The target is CbpA, a bacterial molecular chaperone of the DnaJ class, and the binder is an antibody Fv. The site spans helical surface and an adjoining loop, mixing charged and nonpolar side chains.

Target sequence: MELKDYYAIMGVKPTDDLKTIKTAYRRLARKYHPDVSKEPDAEARFKEVAEAWEVLSDEQRRADKC

Starting design: VH: QVQLVQSGAEVKKPGSSVKVSCKASGGTSIFDAVSWVRQAPGQGLEWMGGIFPIFDTTNYAQKFQGRVTITADESTSTAYMELSSLRSEDTAVYYCARRDLSKVEERKEYWGRGTLVTVSS VL: DIQMTQSPSTLSASVGDRVTITCRASEGISDFLAWYQQKPGKAPKLLIYKASRLASGVPSRFSGSRSGTEFTLTISSLQPDDFATYYCQQDYNFIYTFGGGTKVEIK

Predicted complex (target, then binder):
């Protein structure tokens, strides 16, 4: 599967508000940010999560995907 | 280009408090961590504490625990450091330093020019 | 809080010299160690982060290394612009600590 599902990456629903998405992002950042994470693939995972946040936090781009 | 603008120099009496502000000209986000670092005349750098919005965390060096409060107002892109129960040895230049935690492949840091706080009777 | 012991406190050197500055952490900090340069009247400038990664715009004559809890900043060939005070900082676990500093003076 080559297309990314940003909602699945963040563990949120398309109907969730920005506050809920921000909370999910903070949890994932604690898990994968290279400054705090011991996960072997932390940097790659954090980049993926950060990309999802960039798209989903932008109300214009998020509305376009609906 | 990001600039950090700190509030002006202050002269304080022992026992009082000081609150220094640090405003980012380019706006801020949850990725922007702010540290407060002081330097007494002729002395080294001393980390006082930091606020880390992405992690919902505020931490202080043990030396300052109980006297320092660090806050941030995202709507005004301004961080604050308040130091209470001032003593003469608190005379120092107080710096804010901002780090963009979204940049993991490249570390970007910005420093204010410092705020001189003088504590004398 | 983690203690950072930096040595030497003062170093006299000539242009072209290889300069080595050392910091030792009181406990394990992984690679979470930064090096800063400070000139009088100025804020510190980041040189090295994550023990060995060169910050953007910093000359390649600066390098950092780690052996266990001991960290080293090296200037391969000292330039006139490099006379300054250098600080290590551990940035492990969001409670940070600076070393005592090393003033690099002209010999």
């Amino acid at each position: 599967m080559e297309l990314k599902d940003y909602y699945a990456i963040m563990g949120v629903k398309p109907t969730d508000d920005l506050k809920t998405i921000k909370t999910a992002y903070r949890r994932l950042a604690r898990k994968y940010h290279p400054d705090v994470s011991k996960e072997p693939d932390a940097e790659a995972r954090f980049k993926e999560v950060a990309e999802a946040w960039e798209v989903l936090s932008d109300e214009q781009r998020r509305a376009d995907k609906c | 280009q990001v600039q950090l603008v700190q509030s002006g120099a202050e002269v304080k009496k022992p026992g009082s408090s000081v609150k220094v502000s640090c405003k980012a000209s380019g706006g801020t986000s949850i990725f922007d961590a702010v540290s407060w670092v002081r330097q007494a005349p002729g002395q080294g750098l001393e980390w006082m504490g930091g606020i880390f919005p992405i992690f919902d965390t505020t931490n202080y060096a043990q030396k300052f625990q109980g006297r320092v409060t660090i806050t941030a107002d995202e709507s005004t892109s301004t961080a604050y450091m308040e130091l209470s129960s001032l003593r003469s040895e608190d005379t120092a230049v107080y710096y804010c330093a901002r780090r963009d935690l979204s940049k993991v492949e490249e570390r970007k840091e910005y420093w204010g020019r410092g705020t001189l706080v003088t504590v004398s009777s | 809080d983690i203690q950072m012991t930096q040595s030497p406190s003062t170093l006299s050197a000539s242009v072209g010299d290889r300069v080595t500055i050392t910091c030792r952490a009181s406990e394990g900090i992984s690679d979470f160690l930064a090096w800063y340069q400070q000139k009088p009247g100025k804020a510190p400038k980041l040189l090295i982060y994550k023990a060995s990664r060169l910050a953007s715009g910093v000359p390649s004559r600066f390098s950092g290394s780690r052996s266990g809890t001991e960290f080293t900043l090296t200037i391969s060939s000292l330039q006139p612009d490099d006379f300054a005070t250098y600080y290590c900082q551990q940035d492990y676990n969001f409670i940070y600590t600076f070393g005592g500093g090393t003033k690099v003076e002209i010999k």

Structures and outcomes are all computed, so every change in binding is a prediction rather than a measurement. Numbering is sequential along each chain. Antibody residues are marked heavy or light, and unmarked residues belong to the target.

The first mutant combines heavy Ile54Glu and heavy Val104Asn. Heavy Ile54, in CDR-H2, rests against Tyr25, Ala29 and Phe46, and heavy Val104, in CDR-H3, against Pro34, Glu43 and Phe46. The mutant is predicted to bind worse than the starting design, which remains the current lead. No reliable pose emerges. Polar groups probably suit these largely nonpolar surfaces poorly, though either replacement could be responsible.

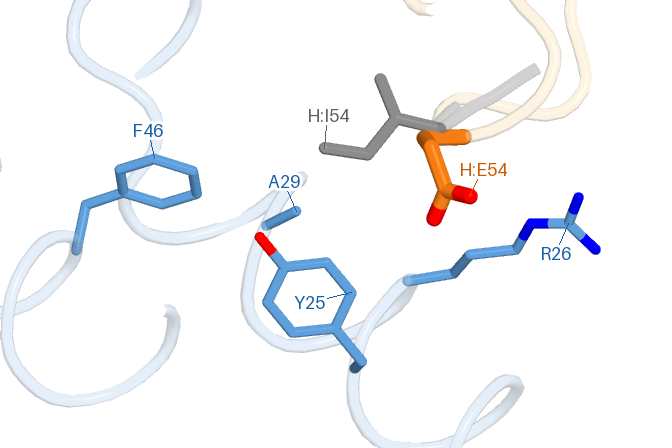
Heavy Ile54Glu overlaid on the earlier pose near Tyr25, Ala29 and Phe46, with the old side chain gray, the new one orange and target residues blue. Each close-up shows one of several predicted models, with close polar atoms joined by dashes; a bond that most other predictions lack is treated as absent in the text.

Light Phe94Gly removes a CDR-L3 ring that lies against Val36. Predicted binding is about unchanged, and the current lead stays. Glycine makes no lasting contact, suggesting that the ring is dispensable.

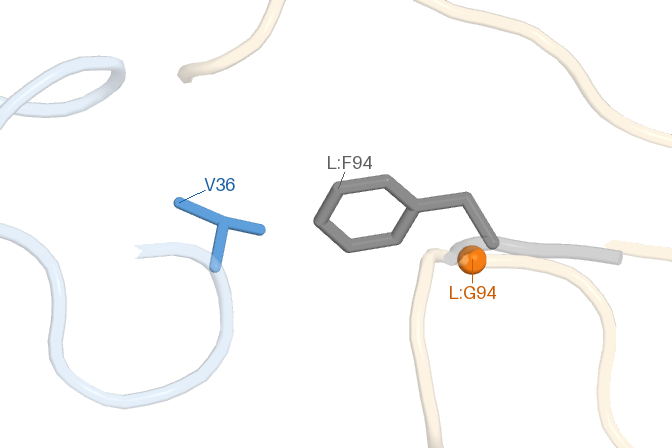
Light Phe94Gly beside Val36.

Heavy Val104Ile enlarges the side chain facing Pro34, Glu43 and Phe46. By the model, this mutant is about as likely to bind as the current lead, and it is set aside. Isoleucine keeps those contacts and reaches Lys47, without evident benefit.

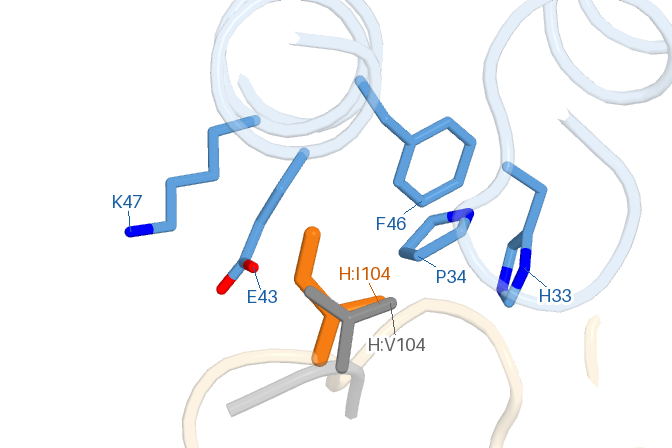
Heavy Val104Ile among Pro34, Glu43, Phe46 and Lys47.

Heavy Pro53Val is paired with light Phe32Tyr. The CDR-H2 proline has a backbone hydrogen bond with Arg26, and the CDR-L1 phenylalanine leans on Asp35. This mutant is predicted to bind better and becomes the current lead. Light Tyr32 hydrogen-bonds to the Pro34 backbone, while heavy Val53 only grazes Arg26 and Arg30. Salt bridges form from heavy Glu74 to Arg26 and heavy Lys103 to Glu54, though CDR-H1 loses some packing. The added hydroxyl may help, but its effect is not isolated.

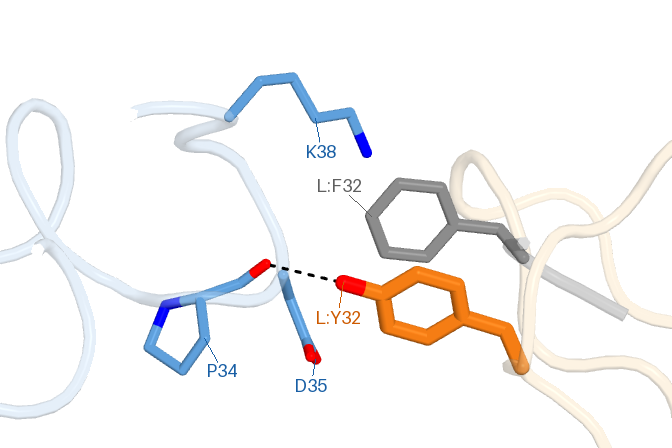
Light Phe32Tyr beside Pro34 and Asp35.

Heavy Ser102Leu alters a CDR-H3 residue that hardly reaches Tyr25, Phe46 and Ala50. The model finds binding essentially unchanged, so the current lead stands. Leucine settles against Tyr25 and Trp53, and heavy Phe31 regains both, but the added packing brings no clear advantage.

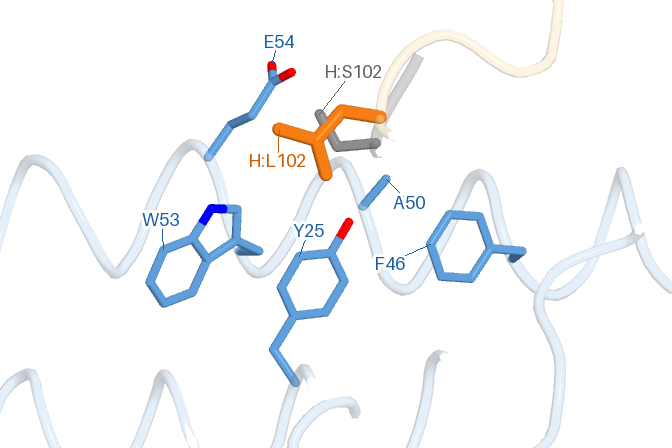
Heavy Ser102Leu near Tyr25, Phe46 and Trp53.

Light Phe94Lys puts a positive charge in place of the ring, which now touches Asp35 and Val36. The mutant is less likely to bind, by the model, and is dropped. Its pose is uncertain. Since glycine is tolerated, the likely cost is a charge beside nonpolar Val36, even with Asp35 nearby.

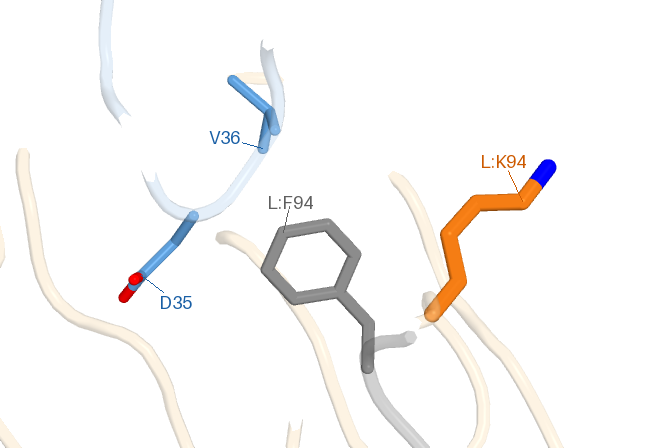
Light Phe94Lys near Asp35 and Val36.

Heavy Phe31Asp, Ile54Leu and Val104Ile come together. In CDR-H1, heavy Phe31 only brushes Arg26; heavy Ile54 covers Tyr25, Arg26 and Ala29; and heavy Val104 meets His33, Pro34, Glu43, Phe46 and Lys47. The combination is predicted to bind better and takes over as the current lead. Heavy Asp31 hydrogen-bonds to Tyr25, and both aliphatic replacements keep most of the earlier packing. Heavy Val104Ile was neutral alone, which points tentatively to the other replacements or to their joint effect.

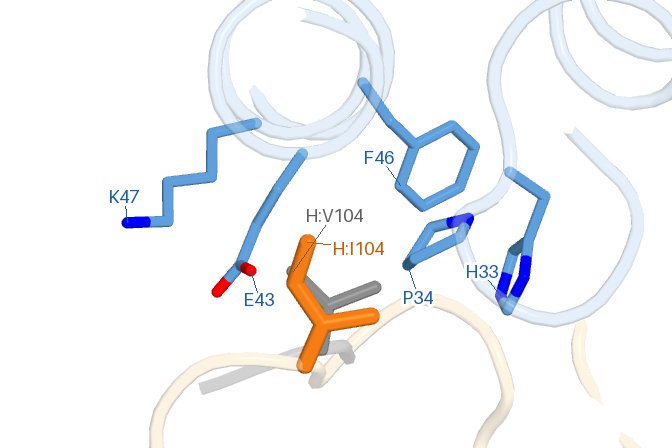
Heavy Val104Ile with His33, Pro34, Glu43, Phe46 and Lys47.

The next mutant carries heavy Leu54Tyr, Phe55Trp and Leu101Asp. Heavy Leu54 lies on Tyr25, Arg26 and Ala29, and heavy Phe55 on Ala29, Arg30, His33 and Val36. Heavy Leu101, in CDR-H3, packs against His33 and shares a backbone hydrogen bond with it. The mutant is predicted to bind far worse and is discarded. No dependable pose is found; larger rings may crowd the helix, or aspartate may spoil the His33 contact.

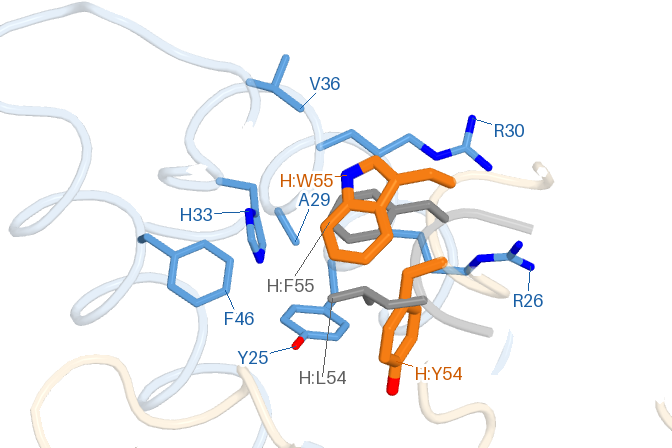
Heavy Leu54Tyr and Phe55Trp near Tyr25, Ala29, Arg30 and His33.

Heavy Leu54His, heavy Phe55Tyr and light Phe94Tyr place polar rings at the same CDR-H2 contacts and beside Asp35 and Val36. By the model, binding is much less likely, and the current lead is retained. The pose is unresolved. Burying polar atoms could be costly, but the replacements cannot be judged separately.

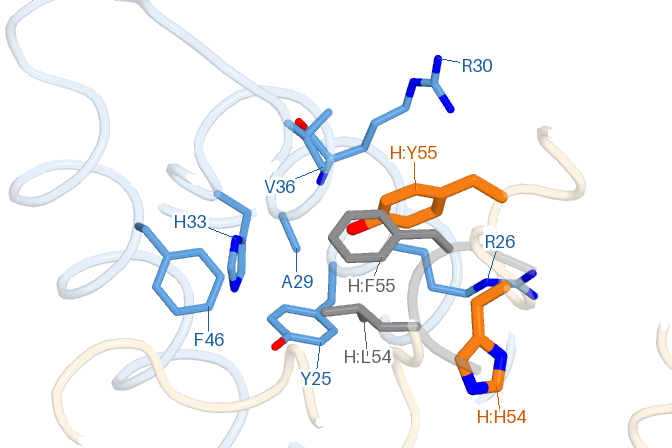
Heavy Phe55Tyr and Leu54His near Tyr25, Ala29, His33 and Val36.

Heavy Phe55Gly and Ser102Gly remove the ring spanning Ala29, Arg30, His33 and Val36, along with a serine at the edge of Tyr25. This pair is predicted to bind much worse and is not kept. No convincing pose remains. Lost packing is a plausible cause, although glycines may also loosen both loops.

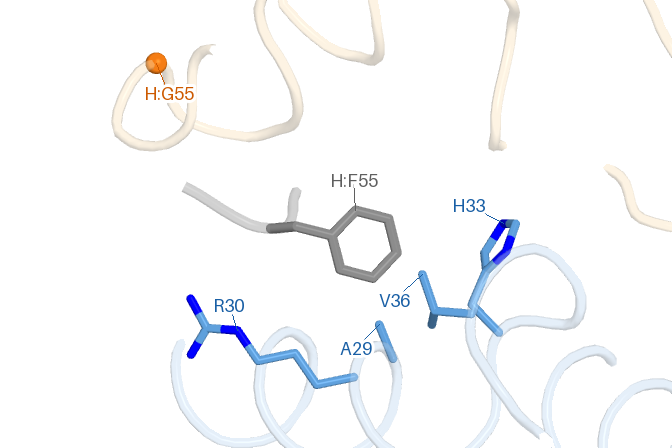
Heavy Phe55Gly overlaid on the earlier pose near Ala29, Arg30, His33 and Val36.

Heavy Phe55Thr joins light Lys50Val and light Phe94Asn. Besides the rings flanking Val36, this replaces a CDR-L2 lysine that forms a salt bridge with Glu43. The model rates the mutant far less likely to bind, leaving the current lead in place. It cannot be positioned reliably, perhaps because nonpolar packing and a charge pair are removed together.

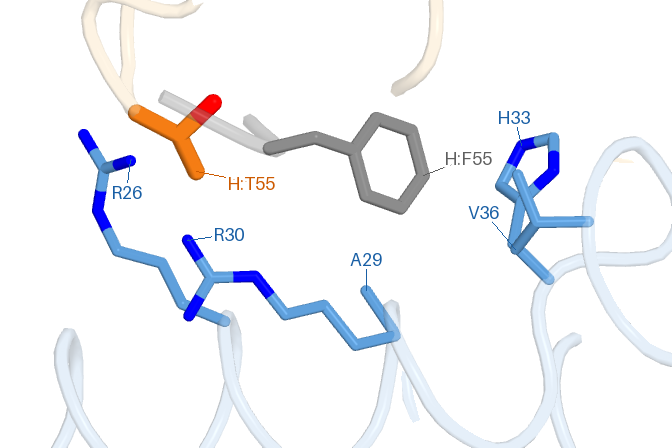
Heavy Phe55Thr overlaid on the earlier pose near Ala29, Arg30, His33 and Val36.

Another mutant combines heavy Phe55Leu, heavy Ile104Phe and light Tyr32Ser. The original residues contact, respectively, the surface from Ala29 to Val36, the patch around Phe46, and Pro34 and Asp35. It is predicted to bind about as well as the current lead, which stays. Heavy Leu55 retains Ala29 and Arg30, and heavy Phe104 retains Pro34, Glu43 and Phe46. Light Ser32 makes little contact, but light Lys50 leaves Glu43 to hydrogen-bond with the Pro34 backbone. That exchange and the preserved nonpolar packing may explain the tolerance.

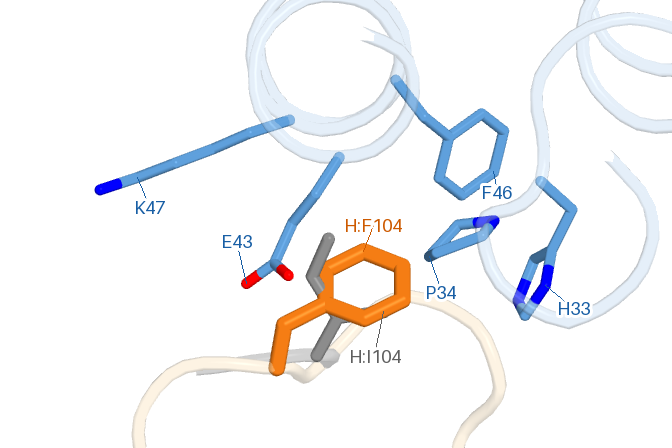
Heavy Ile104Phe among Pro34, Glu43 and Phe46.

Heavy Ile30Phe, Leu54Phe and Ile104Asn are tested together. Heavy Ile30, in CDR-H1, touches Lys22, Tyr25 and Trp53, heavy Leu54 sits over Tyr25, Arg26 and Ala29, and heavy Ile104 adjoins Phe46. The mutant is predicted to bind far worse and is abandoned. Its pose is undetermined. Asparagine beside Phe46 again accompanies a loss, though the new rings could equally be responsible.

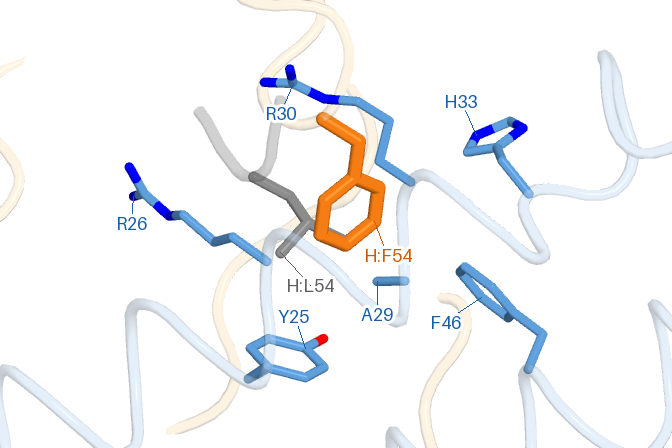
Heavy Leu54Phe near Tyr25, Arg26, Ala29 and Phe46.

Light Phe94Leu exchanges the ring on Asp35 and Val36 for a branched aliphatic side chain. This mutant is more likely to bind, by the model, and becomes the current lead. Leucine touches only Val36, and CDR-H2 loses some contact with Arg26 and Arg30. A compact nonpolar group may fit Val36 more comfortably, but the contacts do not explain the gain.

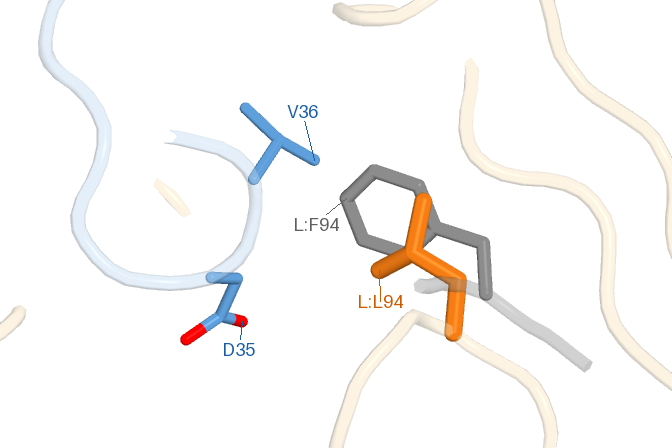
Light Phe94Leu beside Asp35 and Val36.

Heavy Val53Pro, Ser102Leu and Glu106Asn follow. The valine now has a backbone hydrogen bond with Arg26, the serine skims Tyr25, Phe46 and Ala50, and the CDR-H3 glutamate makes no stable contact. The mutant is predicted to bind much worse and is not carried forward. Heavy Leu102 engages Tyr25 and heavy Asp31 pairs with Arg26, but heavy Pro53 makes little contact and heavy Ile30 loses Lys22, Tyr25 and Trp53. That uncompensated loss may matter, though its source is unclear.

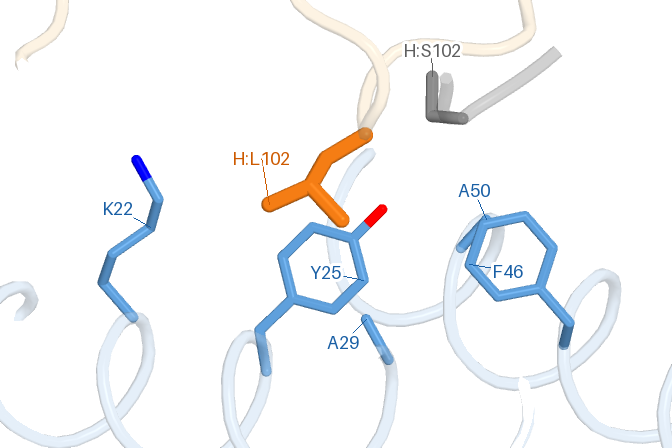
Heavy Ser102Leu near Tyr25, Phe46 and Ala50.

Heavy Ile30Asp and heavy Val53Pro are combined with light Ser30Asp. The isoleucine lies against Lys22, Tyr25 and Trp53, the valine has its backbone bond with Arg26, and the CDR-L1 serine has no regular partner. Predicted to bind better, this mutant becomes the current lead. Heavy Asp30 forms a salt bridge with Lys22, and heavy Asp31 and Glu74 both pair with Arg26. Heavy Asp31 leaves Tyr25, heavy Arg99 releases Asp35, and the other new residues make little or no contact. Charge complementarity with the basic helix is a likely explanation, though no replacement is isolated.

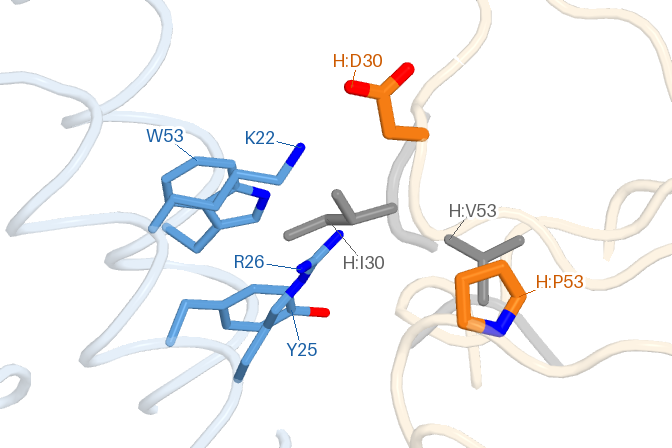
Heavy Ile30Asp and Val53Pro near Lys22, Tyr25, Arg26 and Trp53.

Heavy Pro53Ser and Leu54Phe change a proline that scarcely meets Arg30 and the leucine on Tyr25, Arg26 and Ala29. By the model, this mutant is far less likely to bind, and the current lead holds. Serine makes little contact, while phenylalanine extends to His33 and Phe46. However, the salt bridges from heavy Glu74 to Arg26 and heavy Lys103 to Glu54 disappear, although heavy Arg99 regains Asp35. A bulkier ring or a looser loop may shift the antibody.

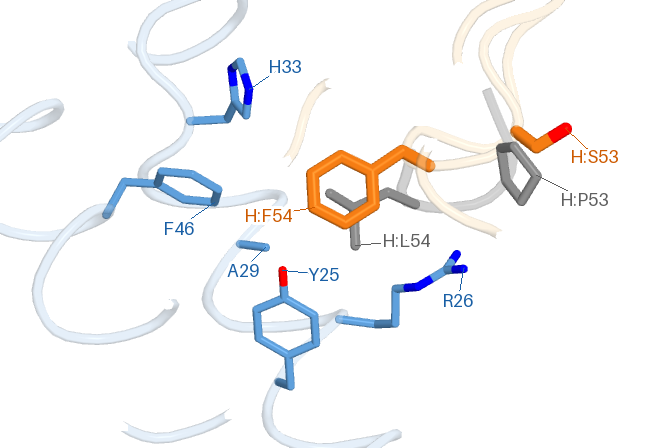
Heavy Leu54Phe and Pro53Ser near Tyr25, Arg26, His33 and Phe46.

The best design overall carries heavy Ile30Asp, Phe31Asp, Ile54Leu and Val104Ile with light Ser30Asp, Phe32Tyr and Phe94Leu, and has its original heavy Pro53 restored. It is predicted to bind far better than the starting design, with moderate confidence in the modelled interface.

Final design: VH: QVQLVQSGAEVKKPGSSVKVSCKASGGTSDDDAVSWVRQAPGQGLEWMGGIFPLFDTTNYAQKFQGRVTITADESTSTAYMELSSLRSEDTAVYYCARRDLSKIEERKEYWGRGTLVTVSS VL: DIQMTQSPSTLSASVGDRVTITCRASEGIDDYLAWYQQKPGKAPKLLIYKASRLASGVPSRFSGSRSGTEFTLTISSLQPDDFATYYCQQDYNLIYTFGGGTKVEIK

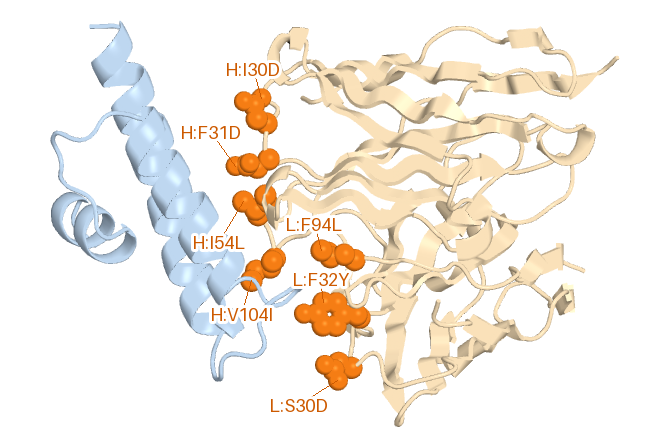
The final complex, with the target pale blue, the binder pale orange and side chains differing from the start as orange spheres.

For this target, the predictions favor nonpolar packing bordered by complementary charges. Heavy position 54 suits leucine or isoleucine against Tyr25 and Ala29. Heavy 55 and 104 suit sizeable nonpolar side chains, near His33 and Val36 and near Pro34 and Phe46 respectively, while leucine is preferred at light 94. In the best model, acidic residues at heavy 30, 31 and framework position 74 meet Lys22 and Arg26. Heavy Lys103, heavy Glu105 and light Lys50 pair with Glu54, Lys47 and Glu43, and heavy Leu101 and light Tyr32 hydrogen-bond to the His33–Pro34 loop.

The predictions argue against lysine at light 94. They also disfavor aromatic or polar residues at heavy 54, small or polar residues at heavy 55, and asparagine at heavy 104, although this evidence comes only from combined replacements. Additional contacts alone do not reliably improve predicted binding.